# A helical minibinder against a phage tail assembly chaperone

The target is the phage tail assembly chaperone protein (TAC), or possibly one domain of it, a member of a family that helps bacteriophages build their tails. The binding site is largely helical and joins two stretches of its chain. All structures and outcomes described here are computed, and none comes from an experiment.

Target sequence: MSKTNHGTTYVVVGDDKHELRLTLKAVKGIEARFGGLAPALHEVQKLSLGATAAVIAIGSGMSTKPKDIEALEEQIFDAGLGNVAPEVLPYLLSALNPAGKSDEEVEKEAAAGNE

The 93-residue starting binder: SEALARFYRVLDEFFRDGKATVRSENIPQLEARAKFYRKLREKFRRKVEAAKERAESEEEREELRQLKKVYDVLEELLEEAKKVLKEREAAAQ

Here is the predicted structure of the unmutated complex.
């Protein structure tokens, strides 16, 4: 099941490859930052540098402190926002829980059923 | 299901927001816009092809339907961006 790795998305920024994982922590972080997954999707579609950086930071589990987001923004700007943002949108769409399930989603459903 | 209904609703919002964005952009922005949707469409084209090879269960077939819908939305947005770009270029003559 690790080989199916549903929802995991790799985003290249310059020489760095970021692994965005579809975890409950990441989804909750994005929802808290943006007010929902749809707002996040909208901002990335509009080519917001800050939104793109925040989604990468949250999805990869790196620091979201303002200084660290700003450093990532500079890297994205240098790599080309138009090159990076298309790599981020598949992750956000996967977070909306398309029909396929990750191992984590299966565990969440089992836990919810126990309550 | 609620999750499925949410997916299609958000995708519809994404489509509407994308069209509004395209229609508000100038020529350089539209050139970048077309590149953006072309790259994204290619990623989902590959996802659709991979899903076709694996779609046996009902869950896998639903995933394929969702991926195909995303691909179709991206194709329409790309075509909209190209159309508006040509209109703006013609108007600039």
């Amino acid at each position: 099941m690790s080989k199916t790795n549903h929802g995991t998305t790799y985003v290249v920024v310059g020489d760095d490859k970021h692994e965005l994982r579809l975890t409950l922590k990441a989804v909750k972080g994005i929802e808290a930052r943006f007010g929902g997954l749809a707002p996040a999707l909208h901002e990335v579609q509009k080519l917001s540098l800050g939104a793109t950086a925040a989604v990468i930071a949250i999805g990869s589990g790196m620091s979201t402190k303002p200084k660290d987001i700003e450093a990532l923004e500079e890297q994205i700007f240098d790599a080309g926002l138009g090159n990076v943002a298309p790599e981020v949108l598949p992750y956000l769409l996967s977070a909306l829980n398309p029909a396929g399930k990750s191992d984590e989603e299966v565990e969440k459903e089992a836990a919810a059923g126990n309550e | 299901s609620e999750a499925l209904a949410r997916f299609y609703r958000v995708l519809d919002e994404f489509f509407r927001d994308g069209k509004a964005t395209v229609r508000s952009e100038n020529i350089p922005q539209l050139e970048a816009r077309a590149k953006f949707y072309r790259k994204l469409r290619e990623k989902f084209r590959r996802k659709v092809e991979a899903a076709k090879e694996r779609a046996e269960s009902e869950e896998e077939r639903e995933e394929l339907r969702q991926l195909k819908k995303v691909y179709d939305v991206l194709e329409e947005l790309l075509e909209e961006a190209k159309k508006v770009l040509k209109e703006r270029e013609a108007a600039a003559q």

One side of the site runs from target A38 to L47 and includes H42 and Q45. The other runs from G82 to N97, where P86, L89, P90, L93 and L96 form a nonpolar surface bordered by N83 and E87. The binder meets the site mainly with helices 1 and 2. Each mutant is compared with the parent sequence, the best design at that point, which is initially the starting binder.

## The nonpolar surface and its borders

L40R+K47E is predicted to destabilize the complex severely. In the parent, binder L40 lies against target P86, L89 and P90, while binder K47 only grazes P90. The mutant docks differently: R40 forms a salt bridge with target E31 and touches L37 and L96, and E47 sits against target G36 and A38, hydrogen bonding to the backbone of L37 and A38 but lying near the like charge of E31. A charged arginine probably suits the original nonpolar patch poorly, although either mutation could contribute to the move.

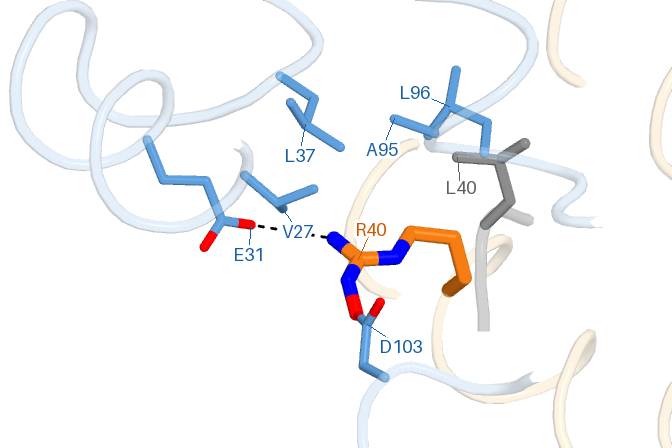
L40R near target E31, L37 and L96, with the old binder overlaid on the new pose; the old side chain is gray, the new one orange and target residues blue. Throughout, dashed lines are the polar contacts of just the one model drawn; the discussion ignores those that don't recur across predictions.

For F14Y+E63R, the prediction is a large loss of stability. Binder F14 normally nestles among target L41, Q45 and L89, with a backbone hydrogen bond to Q45, whereas E63 on helix 3 merely brushes target H6. The mutant cannot be placed reliably on the target. One possible cause is that the tyrosine hydroxyl finds neither room nor a partner between the leucines.

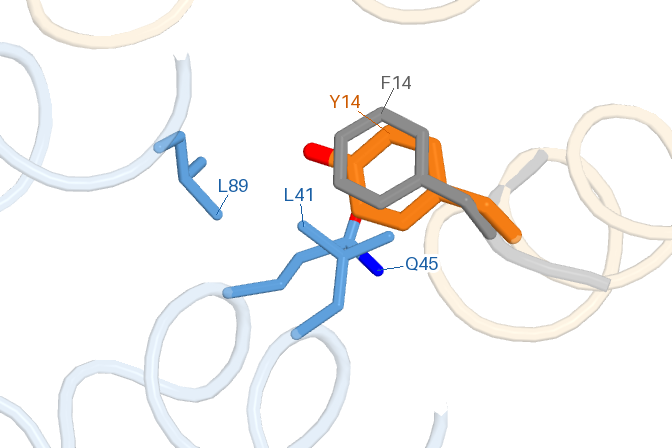
F14Y beside target L41, Q45 and L89, with the mutant overlaid on the parent's pose.

F7Y+K43L is predicted to leave the complex far less stable. At binder position 7, tyrosine keeps the contact with target L96 and adds N97. Binder K43 had rested on target E87 and P90 and formed a salt bridge with E87, but L43 only skims P90 and L93. The hydrogen bond from binder K39 to target N83 also disappears. Losing these polar links is a plausible cause, though the tyrosine may share responsibility.

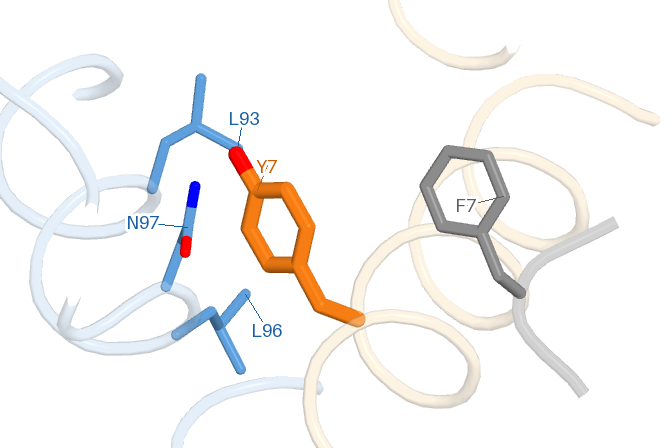
F7Y beside target L93, L96 and N97, with the old binder overlaid on the new pose.

With D17V+K35I, predicted stability is essentially unchanged. Valine at binder position 17 still touches target H42 but cannot make the aspartate's hydrogen bond. Binder position 35 goes from a faint contact with target N83 to no lasting contact, and binder A3 picks up target P98. The hydrogen bond to H42 thus appears dispensable, and the parent is retained.

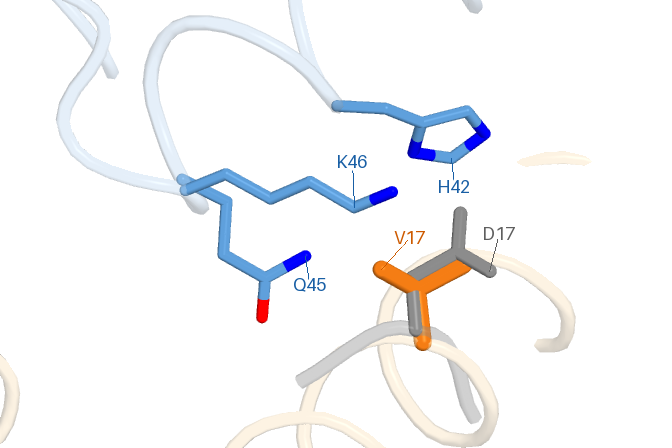
D17V beside target H42, Q45 and K46.

## Helix 3 and the edge of helix 1

G18A+E63W is predicted to destabilize the complex strongly. Binder A18, like the glycine, is only just within reach of target Q45, while W63 makes a fuller contact with target H6 than the glutamate did. Binder T21 gains a hydrogen bond to target Q45, but the backbone bond from binder F14 to Q45 is lost, as is the salt bridge from binder K43 to target E87. The peripheral gains seem to come at the expense of more central interactions.

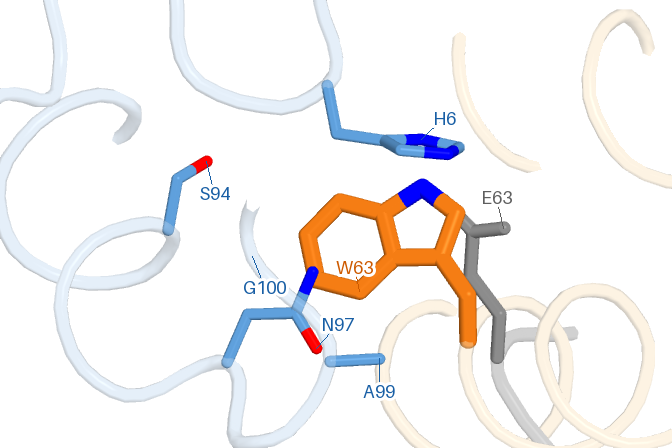
E63W near target H6, S94, N97 and A99.

A large predicted destabilization follows from R6A+F7L. Binder R6 had lightly touched target A95 and L96, and alanine makes no steady contact. The smaller L7 scarcely reaches target L96, and binder F14 loses target L41. Binder K43 and K47 form new salt bridges with target D103, while binder R54 approaches the like charge of target K101. Reduced nonpolar contact along helix 1 may outweigh the new ion pairs.

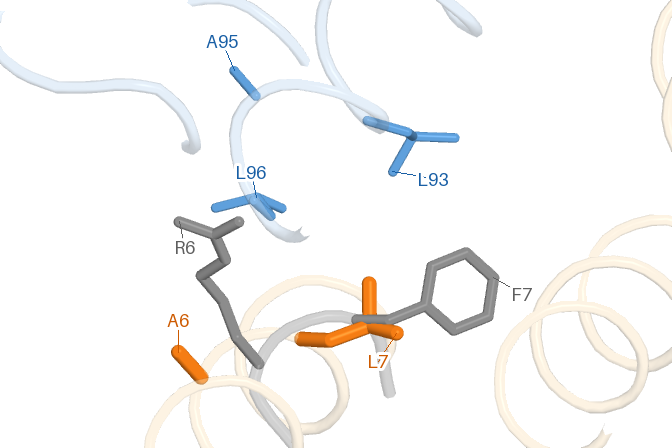
R6A+F7L beside target L93, A95 and L96.

K35R+E59Y is predicted to have little effect on stability. Binder R35 gives up the lysine's slight contact with target N83. On helix 3, E59 had hovered by target A99, G100 and K101, and Y59 instead lies against E105. Binder F7 also reaches target P98. These changes at the margin apparently count for little, and neither mutation is carried forward.

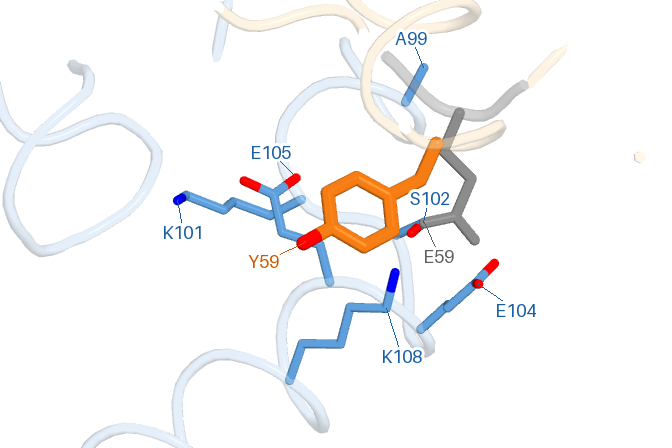
E59Y near target A99, K101 and E105.

## Around target Q45 and the proline patch

R6Y+F14Y is predicted to destabilize the complex heavily. The mutations replace binder R6, on the fringe by target A95 and L96, and F14, beside target L41, Q45 and L89. No dependable binding arrangement emerges. F14Y has now accompanied this result with two different partners, which makes it the likely cause, although it is not tested alone.

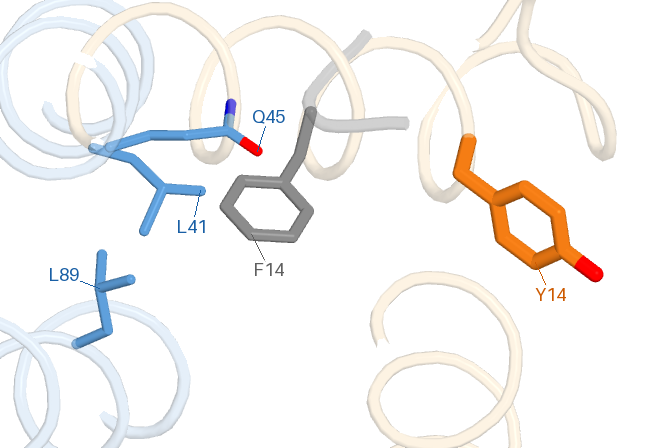
F14Y among target L41, Q45 and L89, shown by superimposing the mutant on the parent's pose.

R33V+L40A also brings a steep fall in predicted stability. Valine cannot reproduce the hydrogen bond from the side chain of binder R33 to the backbone of target Q45. Alanine is probably too short to cover target P86, L89 and P90 as binder L40 does. The mutant's position on the target is too uncertain to separate the two effects.

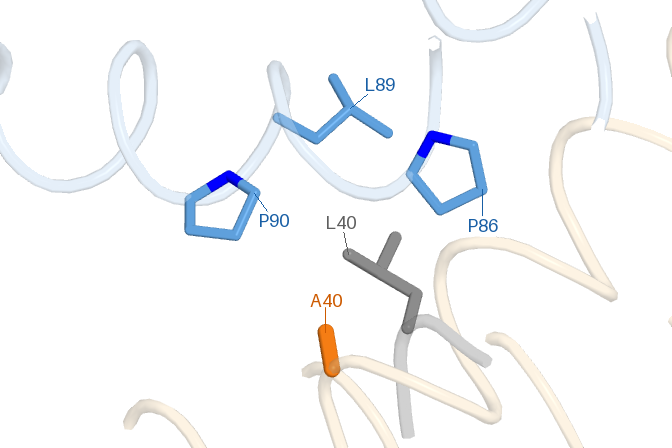
L40A opposite target P86, L89 and P90, with the mutant overlaid on the parent's pose.

K35I+F44Y is predicted to stabilize the complex. Binder position 35 trades a marginal contact with target N83 for one with G82, and binder Y44 covers target P90 and L93 just as phenylalanine did. The contacts do not explain the gain. Since K35I appeared earlier in a neutral mutant, F44Y is the likelier contributor, perhaps because its hydroxyl can face solvent, but the comparison does not isolate it. This mutant becomes the parent sequence.

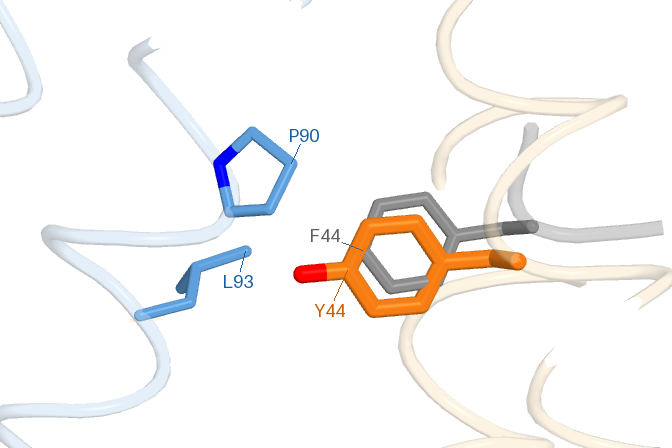
F44Y against target P90 and L93.

R33K+R38K is predicted to stabilize the complex further. Binder K33 preserves the hydrogen bond to the backbone of target Q45, though not the contact that arginine makes with target L47 in the parent. Binder position 38 has no steady target contact before or after. Binder D17 loses its hydrogen bond to target H42, and binder F36 loses target L89, so the contacts again offer no reason for the improvement. Both lysines join I35 and Y44 in the new parent sequence.

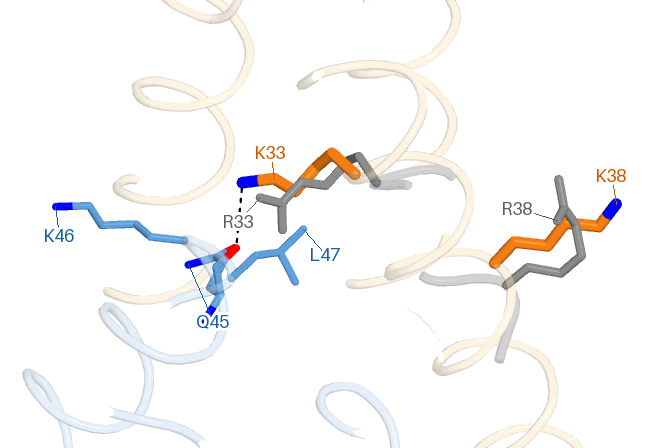
R33K+R38K, with target Q45, K46 and L47.

## The surface between target L47 and P86

D17V+F36M is predicted to destabilize the complex. Binder V17 extends its contacts from target H42 to Q45 and K46. Binder F36 spans target Q45, L47, A85 and P86, and methionine exchanges A85 for L89. Nearby, binder F14 shifts from target L89 to L41, binder Y37 stops leaning on target Q45, and binder K39 touches target N83 without its hydrogen bond. Given the earlier tolerance of D17V, suspicion falls on the methionine.

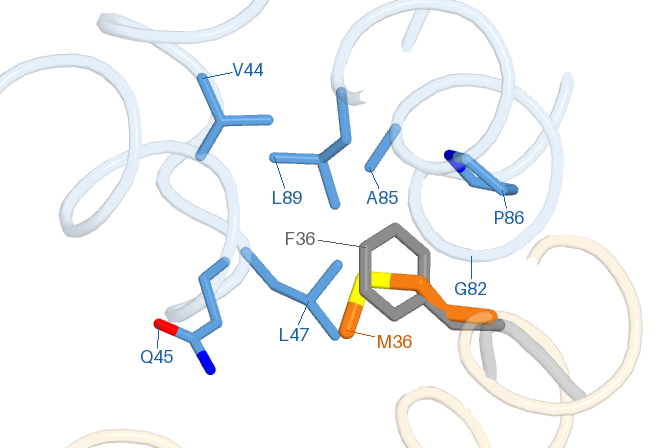
F36M near target Q45, L47, A85, P86 and L89, with the old binder overlaid on the new pose.

D17E+A32L leaves predicted stability about where it was. Binder E17 touches target H42 as the aspartate does, binder L32 makes firmer contact with target L47 than alanine, and binder F14 regains target L41. The added nonpolar contact brings no evident benefit, so the parent stands.

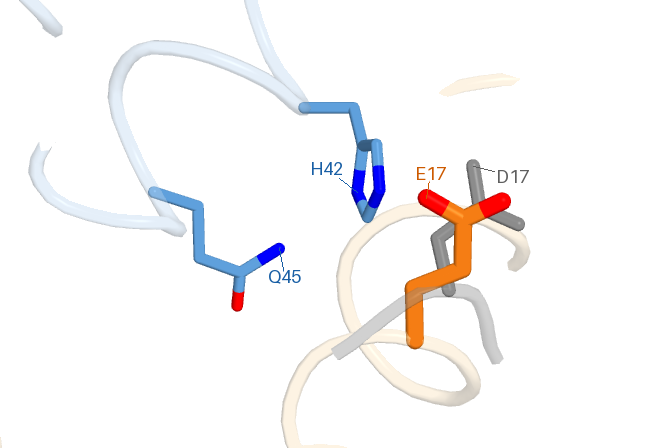
D17E beside target H42 and Q45.

The complex is predicted to be destabilized by F36M+K69R. Binder position 69 has no steady contact with the target as either residue. Binder M36 keeps the phenylalanine's neighbors and adds target L89. Binder F14 gains target L41, I35 settles against target G82, and D17 recovers its hydrogen bond to target H42. However, binder F7 loses target L96, and both the K39 hydrogen bond to target N83 and the K43 salt bridge to target E87 break. A flexible methionine may seat helix 2 less precisely than a rigid ring.

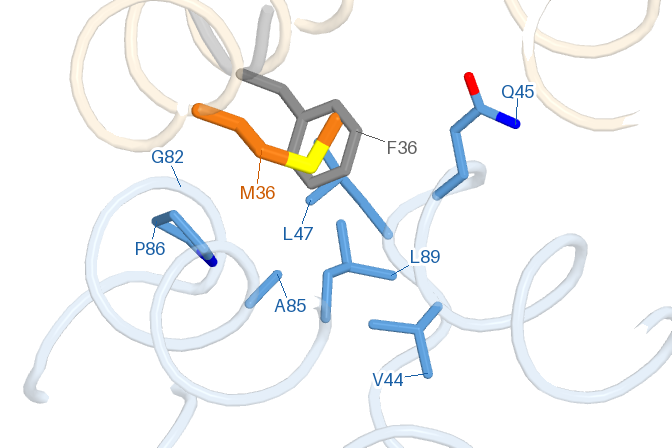
F36M among target Q45, L47, A85, P86 and L89.

F7W+F36M likewise lowers the predicted stability. Binder W7 reaches past target L96 to N97 and P98, and M36 again adds target L89. Binder F14 moves from target L89 to L41, and binder D17 hydrogen bonds to target H42. Binder K39 keeps only a simple contact with target N83, and the K43 salt bridge to target E87 is lost. Every F36M mutant fares worse and lacks the hydrogen bond to N83, which suggests that the ring helps position binder K39.

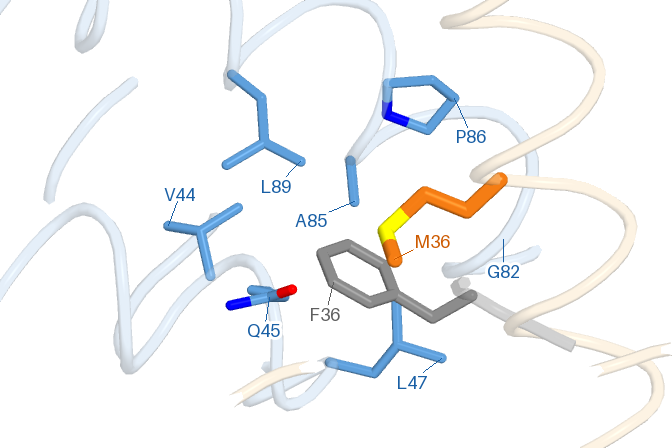
F36M beside target Q45, L47, A85, P86 and L89.

K33P+K47I is predicted to destabilize the complex drastically. Binder K47 has only a glancing contact with target P90, but K33 hydrogen bonds to the backbone of target Q45. Proline cannot donate that bond and is likely to distort helix 2. It is the more probable cause, although the mutant yields no trustworthy docked structure in which to check.

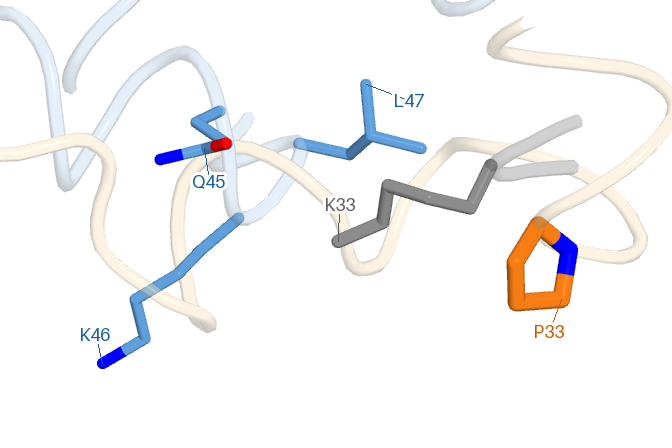
K33P near target Q45, K46 and L47, with the mutant overlaid on the parent's pose.

## The interface as a whole

The best design is the starting binder with R33K+K35I+R38K+F44Y. It is predicted to form a more stable complex than the start, and its interface is modelled with confidence.

Final sequence: SEALARFYRVLDEFFRDGKATVRSENIPQLEAKAIFYKKLREKYRRKVEAAKERAESEEEREELRQLKKVYDVLEELLEEAKKVLKEREAAAQ

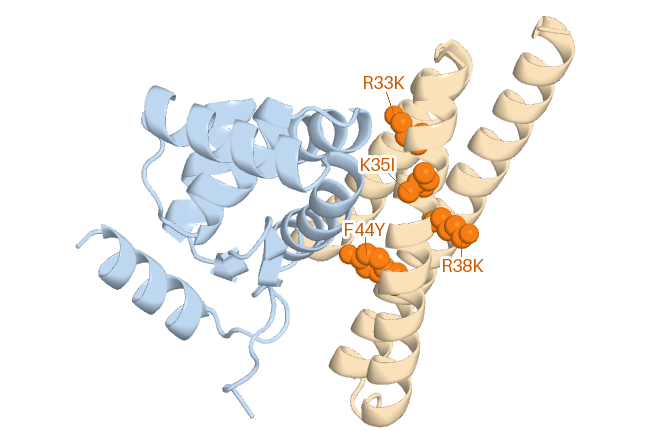
The whole final complex, with the target in pale blue, the binder in pale orange and side chains that differ from the start as orange spheres.

The predictions favor a nonpolar core that fits closely. On binder helix 1, F7 and V10 cover target L96, V10 also meets A38, and F14 lies against target Q45 and L89. On helix 2, they favor phenylalanine at position 36 between target L47 and P86, leucine at 40 over target P86, L89 and P90, and an aromatic ring at 44 over target P90 and L93, with tyrosine in the best design. Helix 3 adds V70 against target L93 and a hydrogen bond from Q66 to target N97.

Around this core, the predictions favor retaining the polar links. Target Q45 hydrogen bonds with the backbone of binder F14, with Y37, and with a long basic side chain at position 33. Binder K39 pairs with target N83, and K43 with target E87. Binder positions 17, 32, 35 and 59 appear more permissive.

Because the mutations come in pairs, the cautions are inferences. The best supported are to avoid tyrosine at binder position 14 and methionine at 36. The predictions also argue against arginine or alanine at 40, valine or proline at 33, and leucine at 7 or 43. Extra contact at the rim is not predicted to compensate when the central interactions are disturbed.